# Side-chain swaps in a nanobody against a phage tail assembly chaperone

The target was the *Roseomonas* protein annotated as "phage tail assembly chaperone protein, E, or 41 or 14", possibly a single domain of it.

Target sequence: MHDDDAILDVDVIEEIPPKRINFPAIEFAGKKYDRLVLRSPTAQALDEAEAKSVQSTSIAGAVHLIHRVSGLPLGVCLQLDPRVLHLAGAYFERFTPPAPKAGGDA

Starting nanobody, numbered sequentially rather than by an antibody scheme: QVQLVESGGGLVQAGGSLRLSCAASGSILIIHIGGWYRQAPGKQRELVATILSDGSTYYADSVKGRFTISRDNAKNTVYLQMNSLKPEDTAVYYCRHLINYRGELDYYWGQGTQVTVSS

Backbone model:
């Protein structure tokens, strides 16, 4: 008797393009910054940002996540316009899983 | 609506100390990011220090170890303790806070306070 397992239902994750956000120049450490590029966050970066949001505010979480995925210095991220924070948040929502079912958590 | 008022500036000899205060006046508000900036004549305004609502801080390299930012949420006031002052610290110091006021999140600026460090 021979059993074969076949994988008949396959999901493919398509790449989400990076997002550029332009903003009025921020001077920091002798350099000017007028744009950022957001890329797909890692699970670790998302977890860190969630922890920051719980410890402080959602603003602190957003700043941390932008710092991690854009490569901008933290000092620049702490100066970003709230509208930049909102645009970044909209991009990151594409990577946020649906709320988990509570049945397995205790 | 929301006004930020700096105080504590002045003239001090090199090596001395000053404590700046920035009081936020207005009804119920939340300071998400408290910040101090400075601008020397002929130079661009630069970030000096920030403090988040959980008390975590960030400092420019030029002031790290000499300046301490702190906050008193009951008074809606952010402080900058400046120690070991140098002539290079001479500037107008501005507070700038990211504030949620009545559901709107925006930056607010103080009018500035002069700090002059003589050699």
């Amino acid at each position: 008797m021979h059993d074969d397992d076949a994988i008949l239902d396959v999901d493919v994750i398509e790449e989400i393009p990076p997002k550029r956000i332009n903003f009025p120049a921020i001077e920091f450490a002798g350099k000017k910054y007028d744009r950022l590029v957001l890329r797909s966050p890692t699970a670790q970066a998302l977890d860190e940002a969630e922890a920051k949001s719980v410890q402080s505010t959602s603003i602190a979480g957003a700043v941390h996540l932008i710092h991690r995925v854009s490569g901008l210095p933290l000092g620049v991220c702490l100066q970003l316009d709230p509208r930049v924070l909102h645009l970044a948040g909209a991009y990151f929502e594409r990577f946020t899983p649906p709320a988990p079912k509570a049945g397995g958590d205790a | 609506q929301v006004q930020l008022v700096e105080s504590g500036g002045g003239l001090v000899q090199a090596g001395g100390s000053l404590r700046l205060s920035c009081a936020a006046s207005g009804s119920i508000l939340i300071i998400h990011i408290g910040g101090w900036y400075r601008q020397a004549p002929g130079k661009q305004r630069e970030l000096v220090a920030t403090i988040l609502s959980d008390g975590s801080t960030y400092y420019a390299d030029s002031v790290k170890g000499r300046f301490t930012i702190s906050r008193d949420n009951a008074k809606n006031t952010v402080y900058l303790q400046m120690n070991s002052l140098k002539p290079e610290d001479t500037a107008v110091y501005y507070c700038r806070h990211l504030i949620n006021y009545r559901g709107e999140l925006d930056y607010y600026w103080g009018q500035g306070t002069q700090v002059t460090v003589s050699s």

Every structure and every verdict on binding here came from a computed model of the interface, not from measurement.

## CDR1 beside target Thr57 and Ile59

Swapping binder His32 to Ile caused a large predicted loss of affinity. The histidine had rested against target Thr57 and Ile59, whereas the variant could not be placed reliably on the target. Isoleucine might seem a natural partner for Ile59, but it lacks the flat shape and polar nitrogens that may have suited histidine to this site.

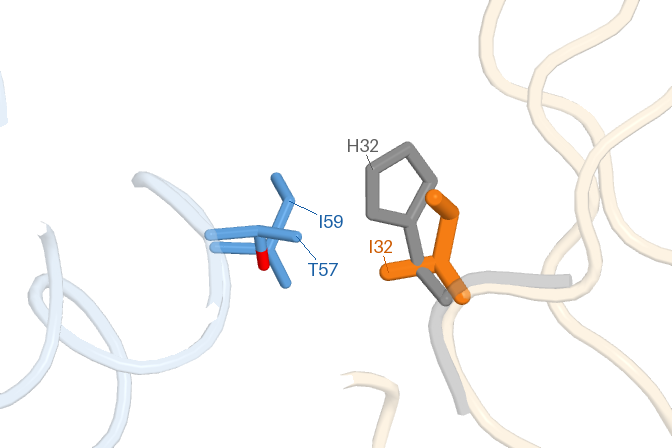
His32 to Ile, overlaid on the parent pose, with the old side chain in gray, the new one in orange and target Thr57 and Ile59 in blue. Each close-up shows one of several predicted models, with close polar atoms joined by dashes; the text counts only contacts that most of the models share.

When binder His32 was changed to Trp, predicted affinity also fell steeply. No dependable model of the complex emerged, so a ring alone was not enough, and the larger indole may have fitted poorly beside target Thr57 and Ile59. The starting nanobody remained the parent sequence.

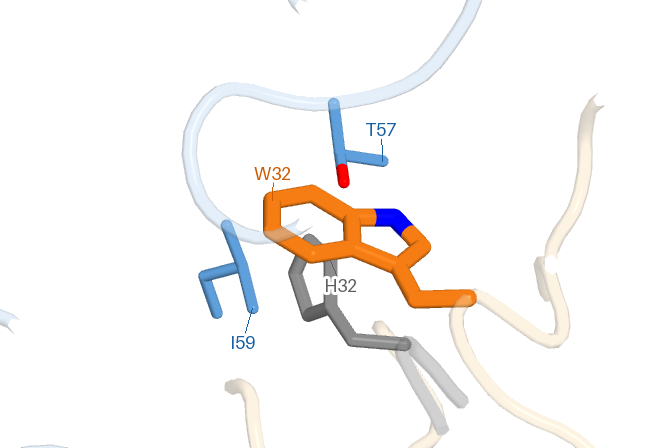
His32 to Trp, shown with target Thr57 and Ile59.

## CDR2 and CDR3 along the target's helices

The swap of binder Tyr58 to Phe, in CDR2, was predicted to improve binding. The ring kept its contacts with target Phe28, Gly75 and Leu78 and added Leu74, while binder Ile33 also reached Leu78. Removing the hydroxyl probably let the ring settle more closely into this nonpolar patch. Phe58 was carried forward in the parent sequence.

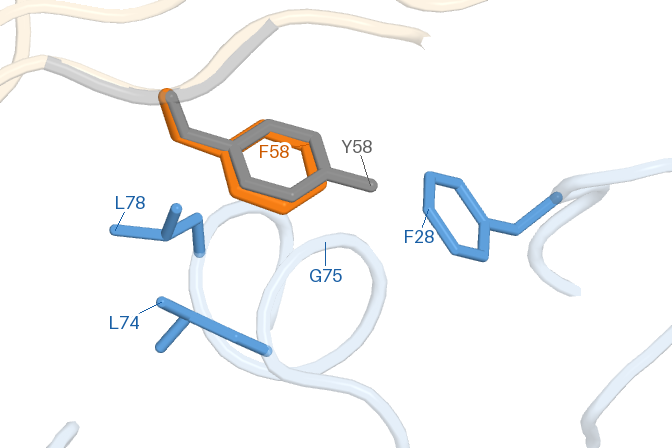
Tyr58 to Phe among target Phe28, Leu74, Gly75 and Leu78.

Changing binder Asp54 to Thr had a strongly negative predicted effect. This CDR2 aspartate had lain against target Ser56, and without it the nanobody's placement became uncertain. Threonine is still polar, which suggested that the charge or hydrogen-bonding geometry of the carboxylate mattered.

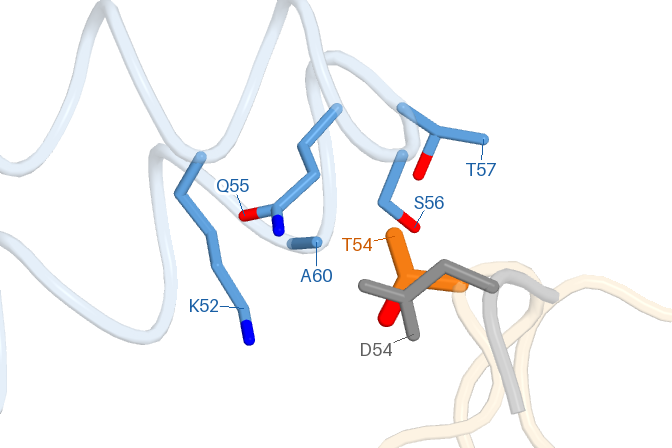
Asp54 to Thr, overlaid on the parent pose near target Lys52, Gln55, Ser56, Thr57 and Ala60.

In CDR3, swapping Leu105 to Lys greatly reduced predicted binding. Leucine had spanned target Ile59 and Pro82, but the variant yielded no trustworthy complex. A likely reason was the cost of drawing a charged amine out of water and placing it between nonpolar residues.

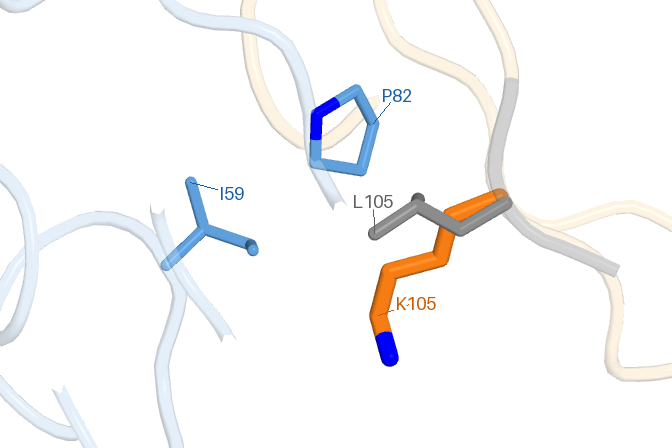
Leu105 to Lys, shown with target Ile59 and Pro82.

Binder Ser56 to Ile, back in CDR2, was predicted to impair binding severely. The serine had only grazed target Lys52, and the variant's geometry was too uncertain to interpret. So slight a contact did not explain the loss, although a branched hydrocarbon may have been a poor neighbor for the lysine's charge.

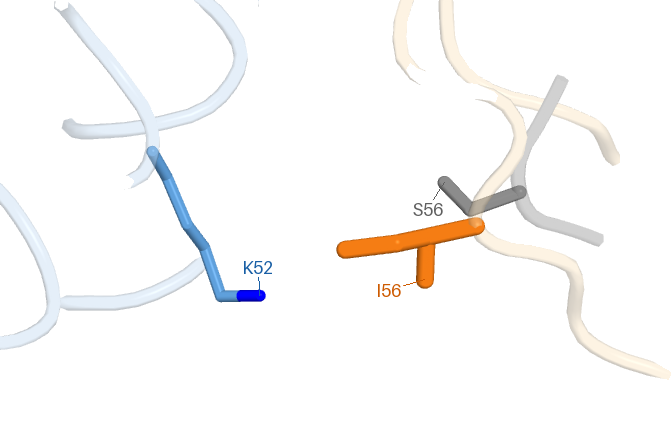
Binder Ser56 to Ile beside target Lys52.

With binder Ser53 changed to Phe, predicted affinity rose sharply. This CDR2 position gave up a hydrogen bond to target Ser56, and the new ring lay against target Thr57 instead. Binder His32 gained a hydrogen bond to Thr57, while binder Asp54 gained a contact with target Gln55 and a backbone hydrogen bond to target Ser56. The ring may have seated both loops more favorably, more than repaying the lost bond. Phe53 joined Phe58 in the parent sequence.

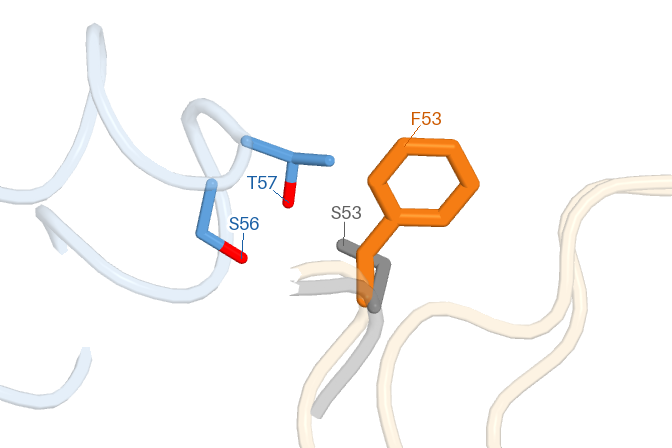
Ser53 to Phe, shown with target Ser56 and Thr57.

Swapping binder Ser56 to Arg brought a large predicted loss. In the updated parent sequence, the serine formed a hydrogen bond with target Lys52, whereas the arginine variant had no well-defined binding mode. Repulsion between the positive side chains was a plausible cause.

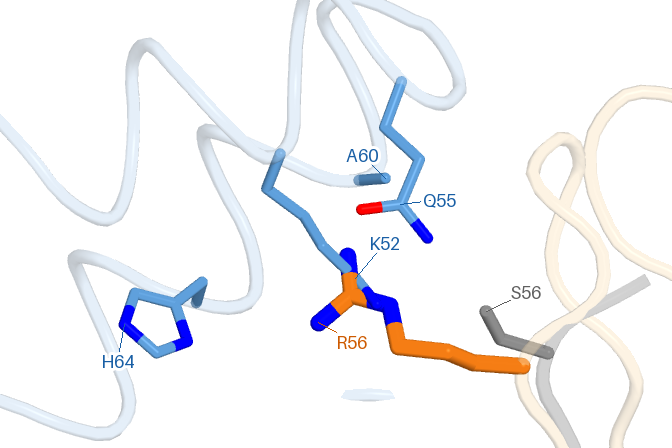
Binder Ser56 to Arg, overlaid on the parent pose near target Lys52, Gln55, Ala60 and His64.

## The rings at binder positions 32 and 58

Predicted binding was much reduced when binder His32 was changed to Leu. Histidine now supplied a hydrogen bond to target Thr57 as well as close contact with Thr57 and Ile59. The variant could not be positioned with confidence, perhaps because a leucine side chain offers nonpolar bulk but no hydrogen bond.

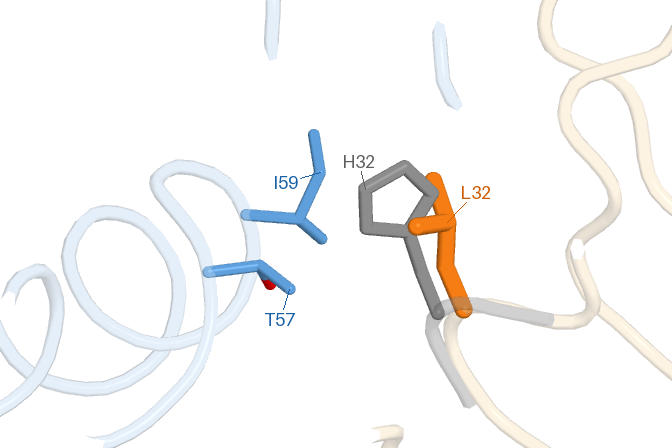
His32 to Leu beside target Thr57 and Ile59.

The predicted effect of changing binder Phe58 to Ile was strongly negative. The phenyl ring had covered target Phe28, Leu74, Gly75 and Leu78, and no convincing arrangement was found with isoleucine. Hydrophobicity alone seemed insufficient, since the shorter, branched side chain lacks the ring's reach and broad face.

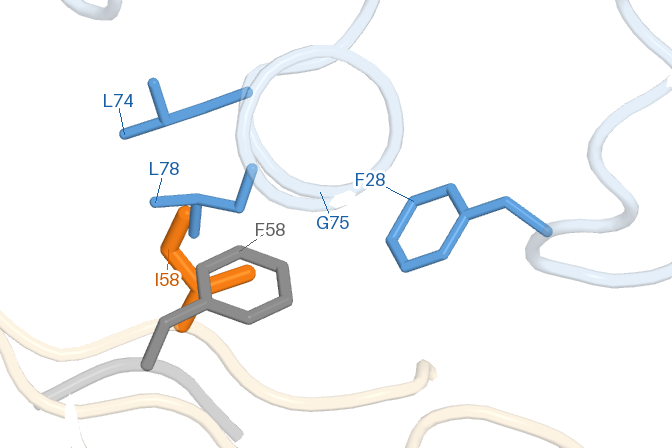
Phe58 to Ile among target Phe28, Leu74, Gly75 and Leu78.

A swap of binder His32 to Tyr made predicted affinity fall far below that of the parent sequence. Tyrosine still touched target Thr57 and Ile59, but the hydrogen bond to Thr57 was gone. Because Ile and Trp had fared badly before that bond appeared, histidine's compact shape probably counted alongside its polarity.

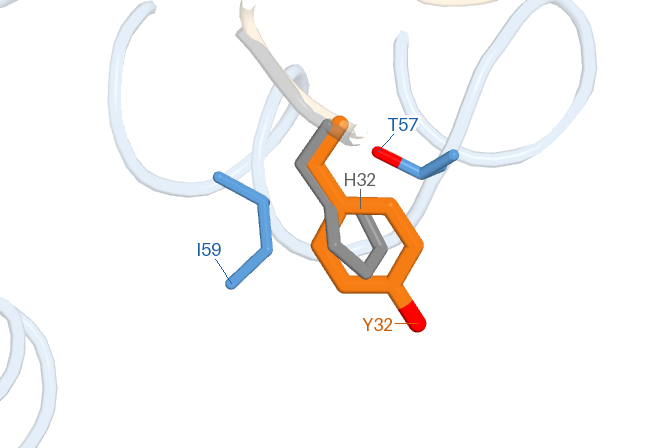
His32 to Tyr, shown with target Thr57 and Ile59.

## Polar and charged positions in CDR2 and CDR3

Changing binder Ser56 to Glu left predicted binding essentially unchanged. A salt bridge to target Lys52 replaced the hydrogen bond, and its attraction may have been offset by the cost of desolvating and ordering a longer, charged side chain. Unlike Ile and Arg, both Ser and Glu offered the lysine a side-chain oxygen. The parent sequence kept serine.

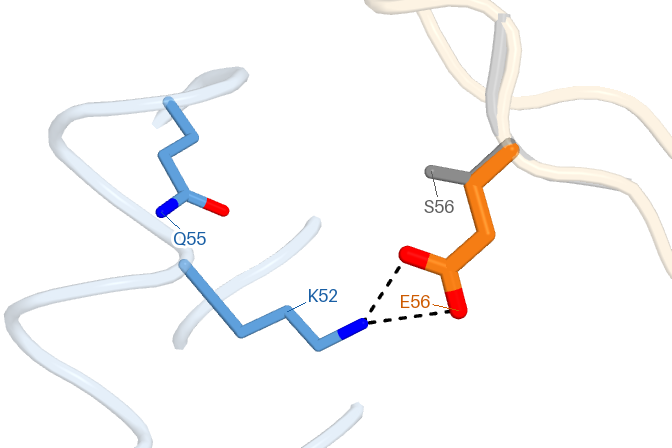
Binder Ser56 to Glu near target Lys52 and Gln55.

The swap of binder Asp106 to Arg was predicted to be about neutral. This CDR3 aspartate had only brushed target Pro82, and arginine made no persistent contact. The position apparently lay too far toward the edge for even a charge reversal to matter, and the swap was not retained.

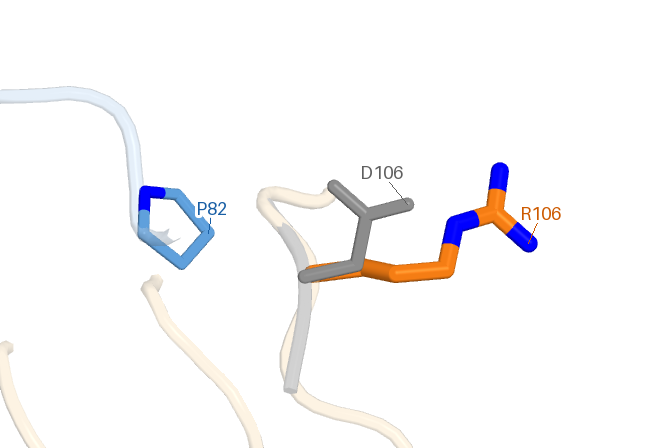
Asp106 to Arg, shown with target Pro82.

Binder Asp54 to Phe produced a large predicted loss. The aspartate had nestled against target Gln55 and Ser56, with a hydrogen bond to the former and a backbone hydrogen bond to the latter. With phenylalanine, the model gave no reliable complex. Together with the threonine result, this suggested that the polar stretch preferred a small carboxylate.

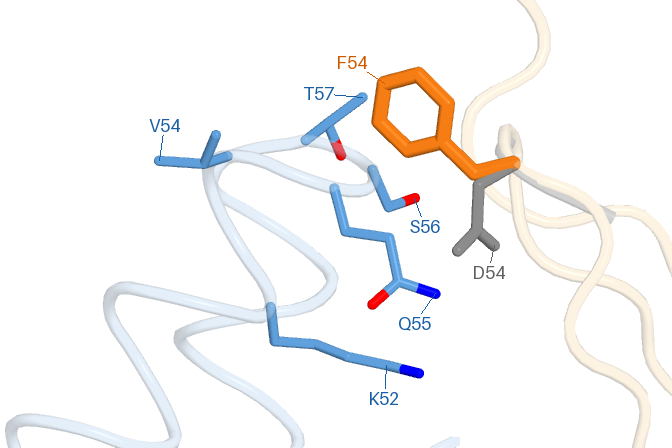
Asp54 to Phe, overlaid on the parent pose near target Lys52, Val54, Gln55, Ser56 and Thr57.

## Around target Leu78 and Gln79

In CDR1, changing Ile33 to Met was predicted to impair binding greatly. Isoleucine had touched both target Ile59 and Leu78, while methionine kept only Leu78. Binder Thr50 gained a contact with Leu78, but binder Tyr37 and Asp54 lost their hydrogen bonds to target Gln79 and Gln55, respectively, and binder Leu105 parted from target Pro82. The longer, more flexible side chain seemed to have shifted the fit across the interface.

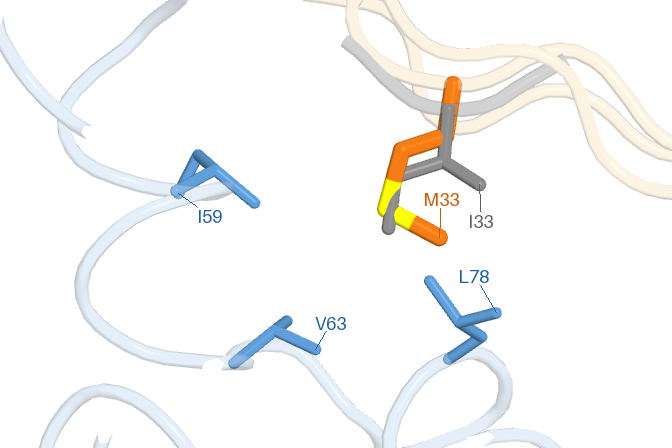
Ile33 to Met among target Ile59, Val63 and Leu78.

Predicted affinity fell sharply when binder Phe58 was swapped to Lys. The ring's contacts with target Phe28, Leu74, Gly75 and Leu78 gave way to an ill-defined complex. Like isoleucine, lysine lacked an aromatic face, and its charge probably made it a further mismatch for this nonpolar patch.

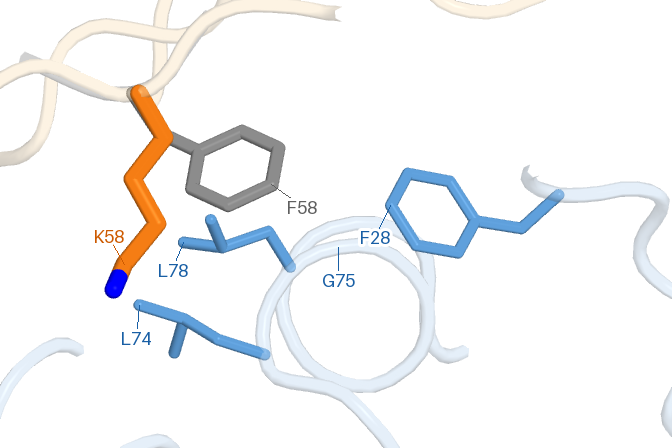
Phe58 to Lys, overlaid on the parent pose near target Phe28, Leu74, Gly75 and Leu78.

At the base of CDR3, Arg96 to His had a strongly negative predicted effect. Arginine had made only marginal contact with target Gln79, yet the variant could not be placed with any certainty. The contacts did not account for this, though the arginine may have supported the shape of its own loop.

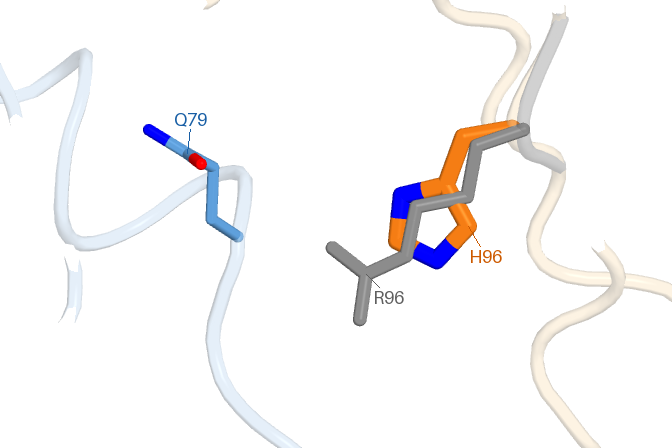
Arg96 to His, overlaid on the parent pose beside target Gln79.

Swapping binder Leu52 to Gly greatly reduced predicted binding. This CDR2 leucine had lightly touched target Lys52, Ser56, Ala60 and Leu78, and its removal left the binding mode unresolved. Glycine may have opened a gap among those residues or loosened the loop carrying binder Phe53 and Asp54.

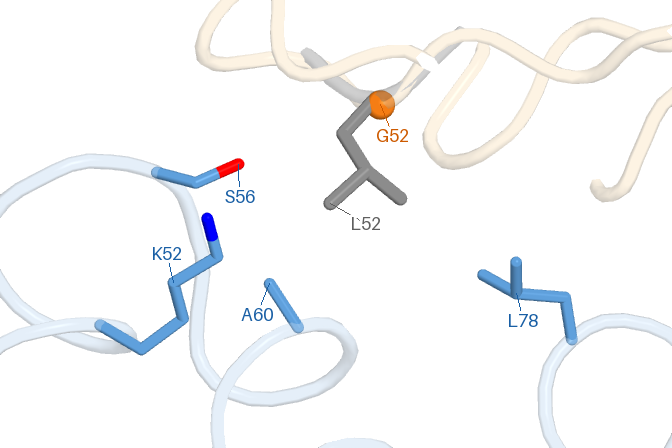
Leu52 to Gly, overlaid on the parent pose near target Lys52, Ser56, Ala60 and Leu78.

## The interface as a whole

The best design combined Tyr58 to Phe with Ser53 to Phe. Its complex was modelled with confidence and showed a large predicted gain over the starting nanobody.

Final sequence: QVQLVESGGGLVQAGGSLRLSCAASGSILIIHIGGWYRQAPGKQRELVATILFDGSTFYADSVKGRFTISRDNAKNTVYLQMNSLKPEDTAVYYCRHLINYRGELDYYWGQGTQVTVSS

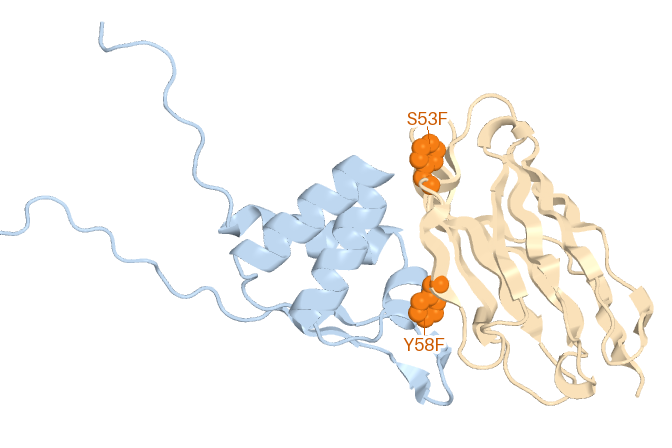
The final complex, with the target in pale blue, the binder in pale orange and binder Phe53 and Phe58 as orange spheres.

The predictions favored closely fitted hydrophobic side chains on the binder: a phenyl ring at 58 for the patch around target Phe28 and Leu78, another at 53 against target Thr57, isoleucine at 33 between target Ile59 and Leu78, and leucine at 105 between target Ile59 and Pro82.

For polar contacts, they favored histidine at binder position 32 for target Thr57, aspartate at 54 for target Gln55 and Ser56, and serine or glutamate at 56 for target Lys52. Binder Tyr37 and Leu47 also met target Gln79, binder Leu98 met target Pro82, and binder Tyr107 hydrogen-bonded to the target backbone from Leu78 to Leu80, although these positions were never varied.

The models disfavored lysine at the binder's nonpolar positions 58 and 105, isoleucine at 58, isoleucine or arginine at 56, and every replacement tried for His32, Ile33 and Asp54. Sparse contact did not make a binder position safe to change: Asp106 tolerated a charge reversal, but the swaps at Leu52 and Arg96 brought large predicted losses.